# Designing a minibinder against 8-oxo-dGTP diphosphatase

A helical proline, ringed by hydrophobic binder side chains, marked the binding site on the target, an 8-oxo-dGTP diphosphatase from Actinomycetes. All structures were models, and every effect on binding was predicted from them rather than measured.

Target sequence: MTDVLPAGQGGPLIVAAALVREGAFFAARRTYPPTLAGLWEFPGGKCEPGEDAHTALRRECREELGVEIAVHDEVRPGPDAGPGAASGAGSAERADGPQGAAGDWAGWTLANGLRMRVFRASLLTGEPRLTDAHDDGAWLPLDPAALEVPWIPADVPIVERLLALWARQTARGPGR

Starting 64-residue minibinder: ENYKDRQLKYYYRLFERLKGNGFPEELFVELMKALENKSWSSLWAAFFALLAADADDFDDFYRR

Here is the predicted structure of the unmutated complex.
């Protein structure tokens, strides 16, 4: 019991990548545990003690996928919505953040105090290769078809937010 | 949306495979209620209850 509550808010920070390439993003299907086997997730893992989120994410992508990545913007809930839902509810698309925009938000809630931060990322070198933790991987389109695979339920609102962010970028014209 | 219905079918099949693996039957009642509600938060709560019922499963998820 006490062994699952390291520093911070009820456990280690988990980081995951929304690795984007050419209108698609990469997702992987878990092989374990039996309760999650066959479900899809964003690849990632735990931050080590003292490790910042970006360093952890680059390390995890190297370990799990064999790739080098550039880390970009974080995928967060919309200004007025809970996780992943009504992302465009407020007209104040917030740039004004409390101060250190990233510093106050601790991540998407997974369970039991565990938090996950998801960052958009791009591929610098390599092609994703799976370890024994995952038995399938795919570049899913950045559109609603991506939700046709069976996701870990906690990840669904995050996928929905990623799709909404992509649609807004595409509607405003090319940009990164 | 149509993708929700397809995902719910996958979750149902997964739950059927897990029956008989020693999990309390009450957890599967909760899973079926979560499927009927079509709520992602309810579904994750149900999945998390199954994870918590087996310490090895929880530890494997925790190593995510």
């Amino acid at each position: 019991m006490t062994d699952v509550l390291p520093a911070g808010q009820g456990g280690p920070l988990i980081v995951a990548a929304a690795l984007v390439r050419e209108g698609a993003f990469f997702a992987a299907r878990r092989t374990y545990p039996p309760t999650l086997a066959g479900l899809w997730e964003f690849p990632g893992g735990k931050c080590e003690p003292g490790e910042d989120a970006h360093t952890a994410l680059r390390r995890e992508c190297r370990e799990e996928l064999g790739v080098e990545i550039a880390v970009h913007d974080e995928v967060r809930p919309g200004p007025d919505a809970g996780p992943g839902a009504a992302s465009g509810a407020g007209s104040a698309e917030r740039a004004d953040g409390p101060q250190g925009a990233a510093g106050d938000w601790a991540g998407w809630t997974l369970a039991n105090g565990l938090r996950m931060r998801v960052f958009r990322a791009s591929l610098l070198t390599g092609e994703p290769r799976l370890t024994d933790a995952h038995d399938d991987g795919a570049w899913l389109p950045l559109d609603p078809a991506a939700l046709e695979v069976p996701w870990i339920p906690a990840d669904v609102p995050i996928v929905e937010r990623l799709l909404a962010l992509w649609a807004r970028q595409t509607a405003r014209g090319p940009g990164r | 949306e149509n993708y929700k219905d397809r995902q719910l079918k996958y979750y149902y099949r997964l739950f059927e495979r897990l029956k008989g693996n020693g999990f309390p039957e009450e957890l599967f009642v909760e899973l079926m209620k979560a499927l009927e509600n079509k709520s992602w938060s309810s579904l994750w709560a149900a999945f998390f209850a199954l994870l918590a019922a087996d310490a090895d499963d929880f530890d494997d998820f925790y190593r995510r």

The binder's first helix ran along target residues Leu147 to Trp151, its third helix covered the proline, Pro153, and its C-terminal tail reached the target's Glu41 and Lys46. Each variant was made from, and compared with, the best design so far, called the parent sequence.

## The third helix and the tail

Binding of the Y3D+F47L variant was predicted to be far weaker than that of the parent sequence. Binder Tyr3 had packed against target Leu147 and Glu148 and hydrogen-bonded to Glu160, while binder Phe47 covered target Leu39 and Pro153. The variant could not be placed reliably, so repulsion of the aspartate and poorer packing by the leucine remained conjectures.

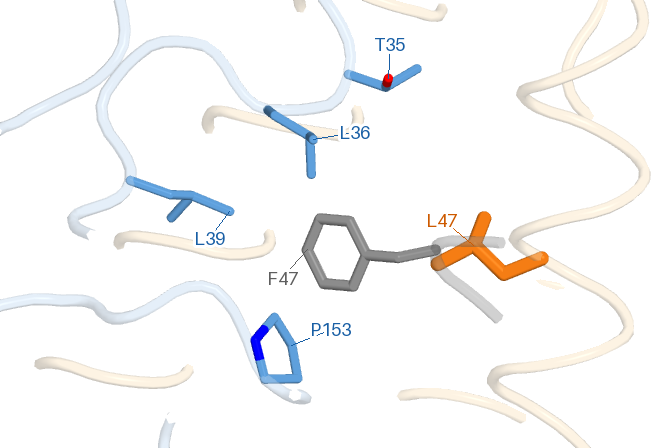
F47L, overlaid on the earlier pose near target Leu39 and Pro153, with the old side chain gray, the new one orange and target residues blue. Each close-up shows one of several predicted models, with close polar atoms joined by dashes; only those that persist from model to model count as bonds in the text.

The L43F+D57I variant, modelled with the target, was seemingly a much weaker binder. Binder Leu43 had rested on target Pro153, and binder Asp57 on target Pro33. No dependable pose emerged. Phenylalanine may have crowded the proline, but its effect could not be separated from that of the tail mutation.

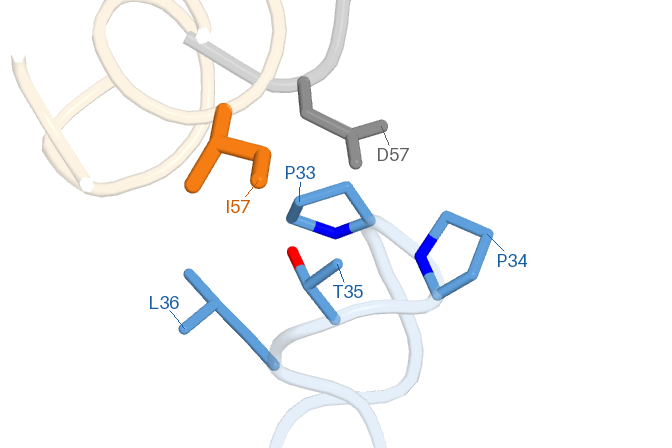
D57I beside target Pro33, Pro34, Thr35 and Leu36.

Following D60A+F61I, the target was predicted to be bound less well. Binder Ala60 kept the aspartate's contacts with target Tyr32 and Pro33, but Ile61 only grazed target Leu36, where the phenylalanine had packed. That reduced hydrophobic contact was a plausible cost.

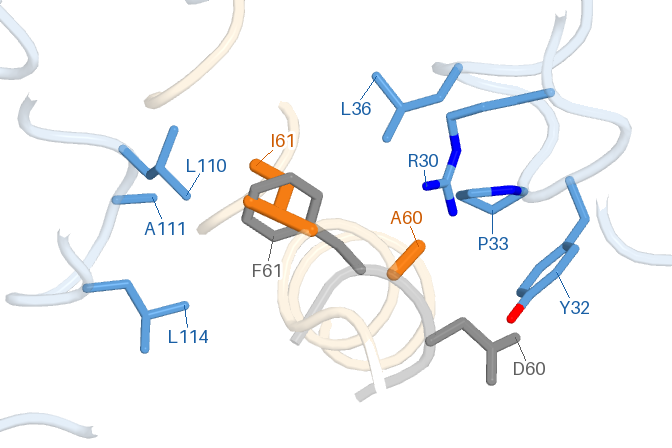
D60A+F61I among target residues including Tyr32, Pro33 and Leu36.

For L43I+L51A, the predicted outcome was a gain of affinity. Binder Ile43 still sat on target Pro153, and Ala51 lightly touched target Leu36 as well as Pro33 and Thr35. The pose shifted, bringing binder Tyr3, Trp40 and Trp44 against target Glu160, Pro157 and Leu36, respectively, at the expense of contacts with target Leu39 and Pro34. The smaller alanine may have let the helix settle, though neither mutation was tried alone. Both were carried forward.

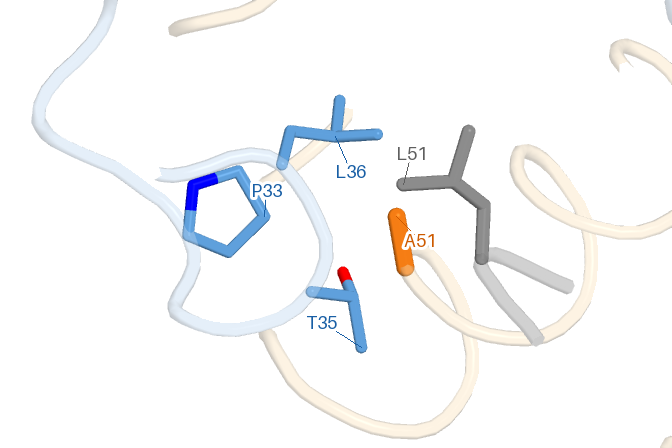
L51A next to target Pro33, Thr35 and Leu36.

## The first helix and the loop it faced

Predicted binding of the Q7F+S41Y variant was far weaker than that of the new parent sequence. Binder Gln7 had hydrogen-bonded to the target backbone at Leu147, Val149 and Trp151, which a phenylalanine side chain cannot do. Binder Ser41 had only brushed target Ser87. The variant had no reliable pose in which to check either mutation.

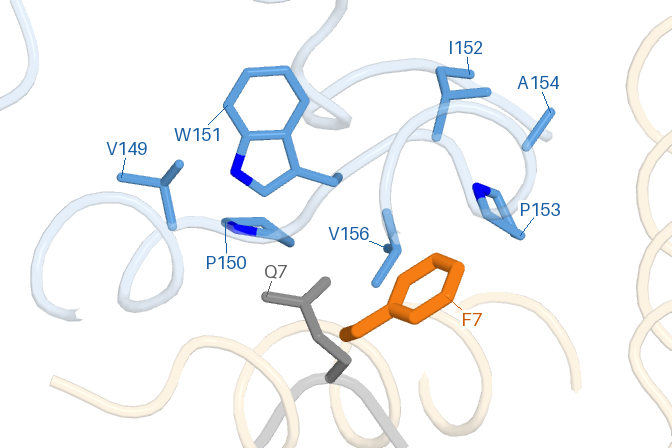
Q7F, overlaid on the earlier pose, with target Val149 to Ala154 and Val156.

In the modelled complex, Y10A+L18M appeared to be a much weaker binder. Binder Ala10 still met target Pro150 but lacked the tyrosine's hydrogen bond to the Glu148 backbone. Binder Met18 scarcely reached target Thr35, against which the leucine had packed. Either loss could have mattered.

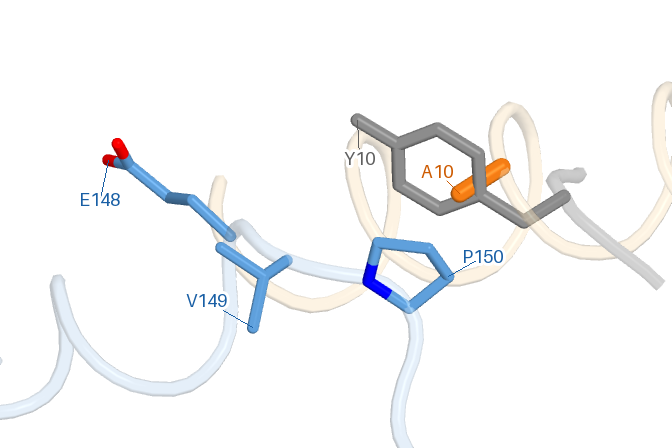
Y10A opposite target Glu148, Val149 and Pro150.

After Q7V+R63N, the target was expected to be bound far less well. Binder Val7 lost the glutamine's hydrogen bonds to the target backbone. Binder Arg63 had formed salt bridges with target Glu41 and Asp155, whereas Asn63 hydrogen-bonded to target Lys46. The pose shifted, perhaps because polar anchors in both helix and tail were gone.

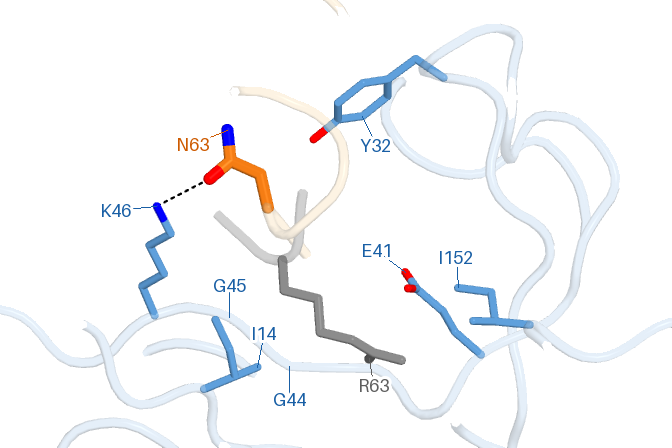
R63N near target residues including Ile14, Glu41 and Lys46.

The prediction for K4S+A45S was a large loss of affinity. Neither Lys4 nor Ala45 of the binder had made steady contact with the target, and the variant could not be positioned with confidence. The contacts offered no explanation, though serine's lower helix propensity may have weakened the fold.

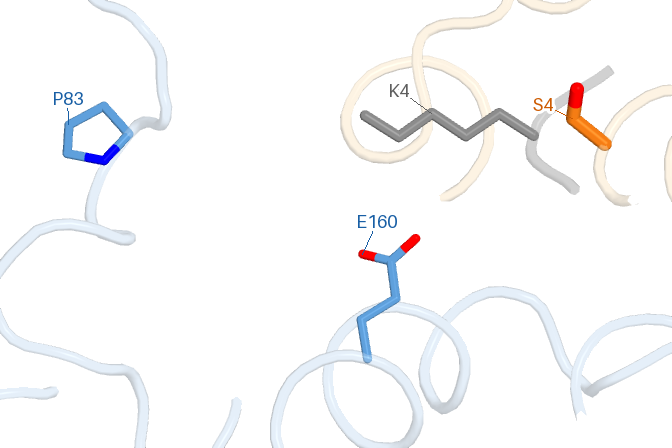
K4S with target Pro83 and Glu160.

Binding of Y10R+S41E was computed to be far weaker than that of the parent sequence. Binder Arg10 kept the tyrosine's contacts and added a salt bridge to target Glu148, while binder Glu41 skimmed target Pro83, Gly84 and Thr109. Elsewhere, binder Gln7 lost its bond to the target's Trp151 backbone, and binder Arg63 lost packing. The added charge pairing apparently did not compensate.

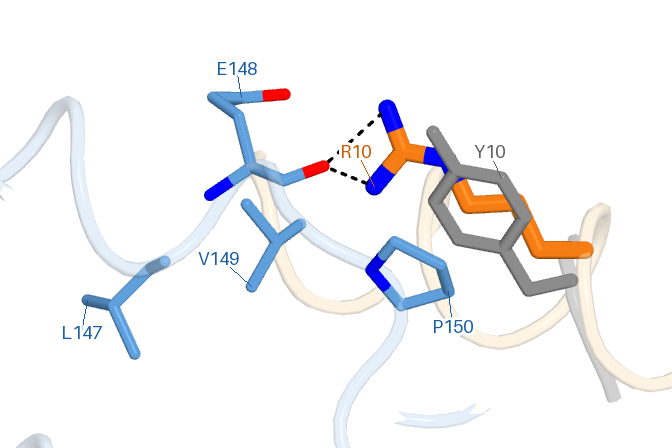
Y10R alongside target Leu147 to Pro150.

## The charged patch and the interface edges

Modelled with the target, L50F+R63E seemed a weaker binder. Binder position 50 remained only in glancing contact with target Thr35. Binder Glu63 paired with target Lys46 in place of the arginine's partners, Glu41 and Asp155, while binder Asp59 and Arg64 lost their backbone hydrogen bonds to that lysine. The charge reversal may have rearranged the tail unfavorably.

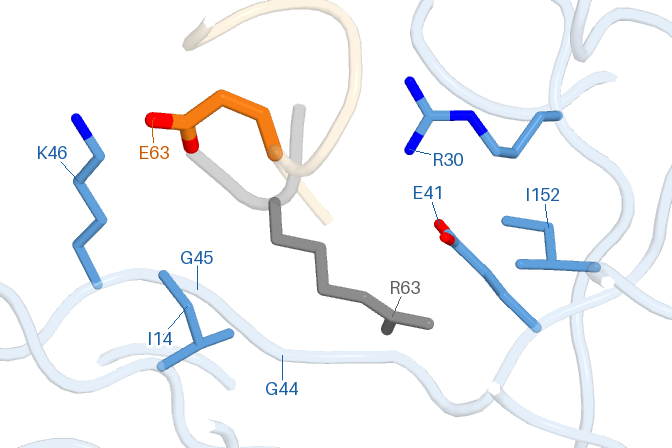
R63E among target residues including Arg30, Glu41 and Lys46.

Following Y3L+W40K, the target was predicted to be bound far more weakly. Leucine could not reproduce the hydrogen bond from binder Tyr3 to target Glu160, and lysine put a charge where binder Trp40 had covered the nonpolar target residues Val156 and Pro157. Both were plausible costs, but no trustworthy pose was obtained.

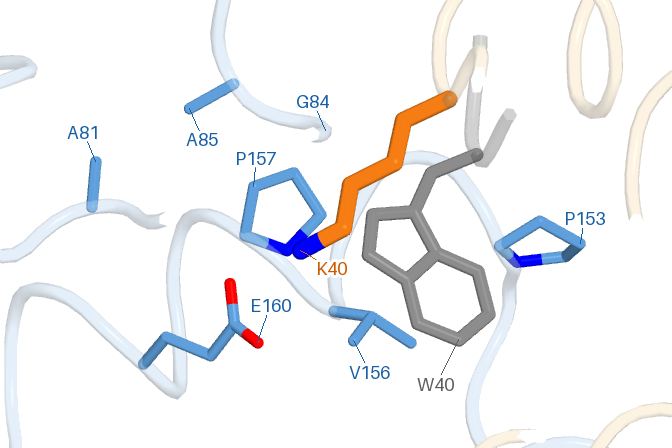
W40K, overlaid on the earlier pose, near target Val156, Pro157 and Glu160.

For E26G+A55T, the computed outcome was a loss of affinity. Binder position 26 had no steady target contact before or after, and Thr55 gave up the alanine's faint touch on target Tyr32. Binder Arg64 also lost its backbone bond to target Lys46. These changes explained little, and glycine may have destabilized the binder's second helix.

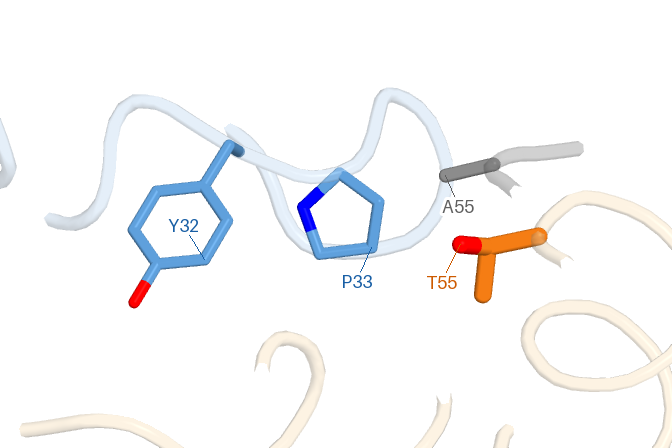
A55T near target Tyr32 and Pro33.

The Y3W+F23M variant's predicted binding was far weaker than that of the parent sequence. Binder Trp3 lay against target Leu147, Val156 and Glu160 but lacked the tyrosine's hydrogen bond, and binder Met23 lost the phenylalanine's contact with target Thr35. Every replacement of binder Tyr3 had fared badly, suggesting a role for its hydroxyl, although each came with a second mutation.

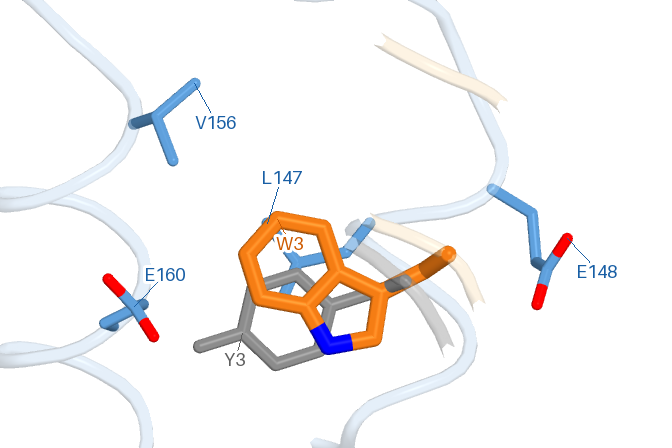
Y3W with target Leu147, Glu148, Val156 and Glu160.

## The Arg30 to Thr35 stretch of the target

The modelled F15L+D54E variant was seemingly a stronger binder. Binder Asp54 had hardly reached target Pro34, whereas the longer Glu54 packed against Pro34 and Thr35 and hydrogen-bonded to both the backbone and side chain of that threonine. The extra reach was a likely benefit, although F15L, with no steady target contact, might have acted through the fold. Both mutations entered the parent sequence.

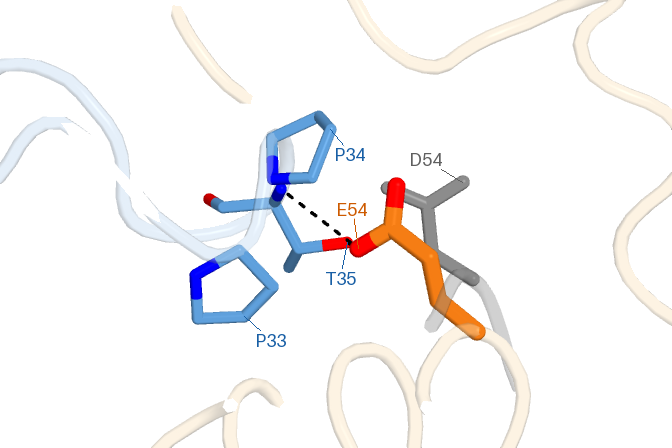
D54E beside target Pro33, Pro34 and Thr35.

After Y11R+E54M, the target was expected to be bound much less well. Binder Tyr11 had hydrogen-bonded to the target's Trp151 backbone and leaned on Pro153, and methionine could not replace the bonds from binder Glu54 to target Thr35. The variant's placement was too uncertain to tell these possible losses apart.

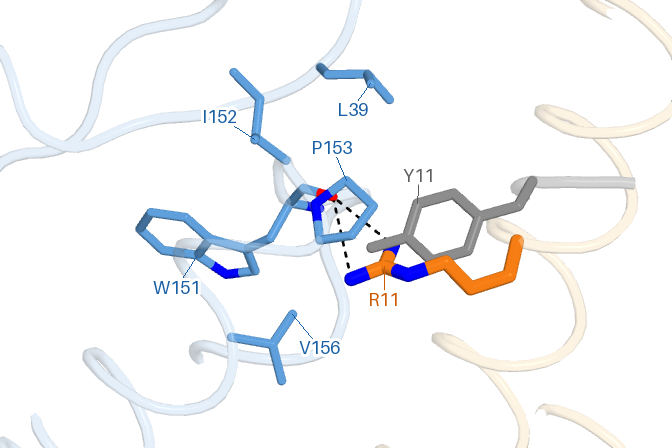
Y11R near target residues including Trp151, Ile152 and Pro153.

For W40F+F61V, the prediction was essentially no change in affinity. Binder Phe40 kept contact with target Val156 and traded Pro157 for Pro153, suggesting that a smaller aromatic ring could serve. Binder Val61 made a backbone hydrogen bond to target Arg30, which the phenylalanine had merely brushed, while binder Trp44 lost its packing against target Leu110. Neither mutation was kept.

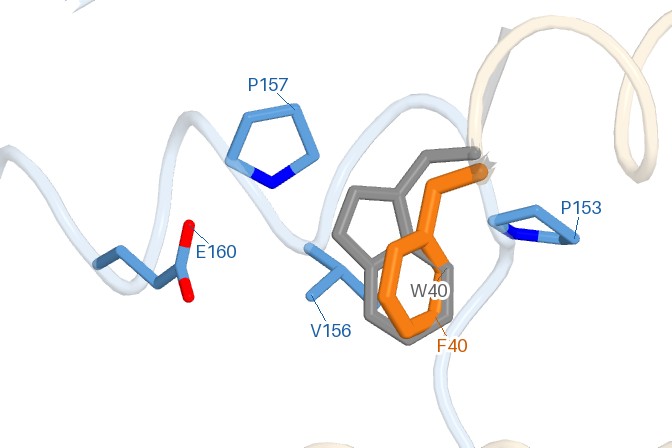
W40F with target Pro153, Val156, Pro157 and Glu160.

Predicted binding of D60E+F61V was on par with that of the parent sequence. Binder Glu60 reached target Tyr32, where the aspartate had no steady contact in this parent, and the Val61 backbone again bonded to target Arg30. These additions brought no evident benefit, and the parent sequence was retained.

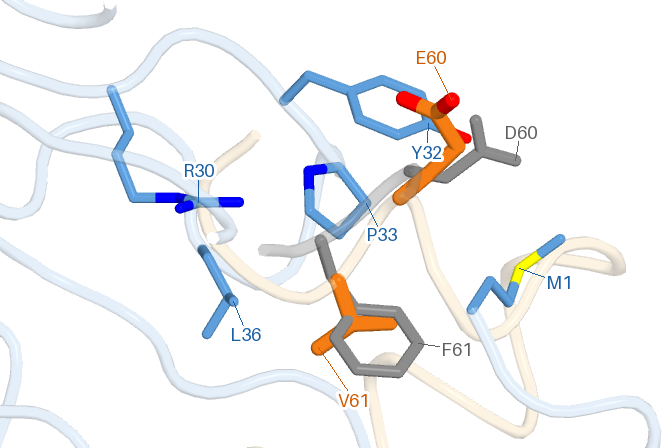
D60E+F61V near target Arg30, Tyr32, Pro33 and Leu36.

The F58E+F61I variant, modelled in complex, appeared to be a stronger binder and was adopted. The backbone of binder Ile61 bonded to target Arg30, and binder Tyr10 gained packing against target Glu148, but both contacts had also appeared in the neutral Val61 variants. Binder position 58 made no steady target contact as either residue, so the contacts did not explain the gain. F61I had earlier accompanied a predicted loss with D60A, suggesting that the partner mutation or the shifted pose mattered.

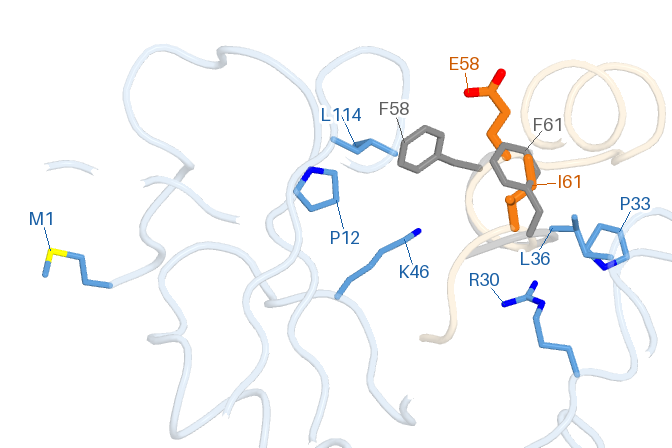
F58E+F61I among target residues including Arg30, Pro33, Leu36 and Lys46.

## The whole interface

The best design carried F15L+L43I+L51A+D54E+F58E+F61I. Its interface was modelled with confidence, and it was predicted to bind far better than the starting design.

Final sequence: ENYKDRQLKYYYRLLERLKGNGFPEELFVELMKALENKSWSSIWAAFFALAAAEADDEDDIYRR

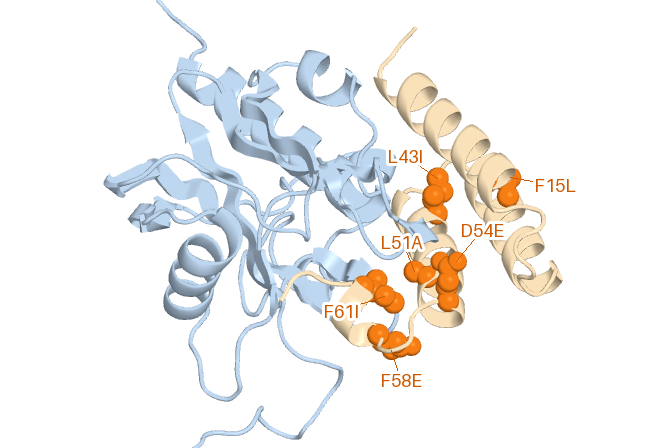
The final complex, with the target pale blue, the binder pale orange and side chains that differ from the start as orange spheres.

The predictions favored a first helix that hydrogen-bonded to the target backbone from Leu147 to Trp151 through binder Gln7, Tyr10 and Tyr11, with binder Tyr3 bonding to target Glu160. On the third helix they favored hydrophobic cover for target Pro153 from binder Ile43, Trp44 and Phe47, and an aromatic ring at position 40 against target Val156. Near target Thr35, they favored a small residue at binder position 51 and glutamate at 54. In the tail, binder Arg63 fared better than asparagine or glutamate, although in the final model it only packed against target Gly44.

The predictions disfavored removing the first helix's hydrogen-bonding side chains, replacing interface aromatics with charged residues, and putting serine or glycine into the helices, even away from the target. Because mutations came in pairs, each preference for a single position remained an inference.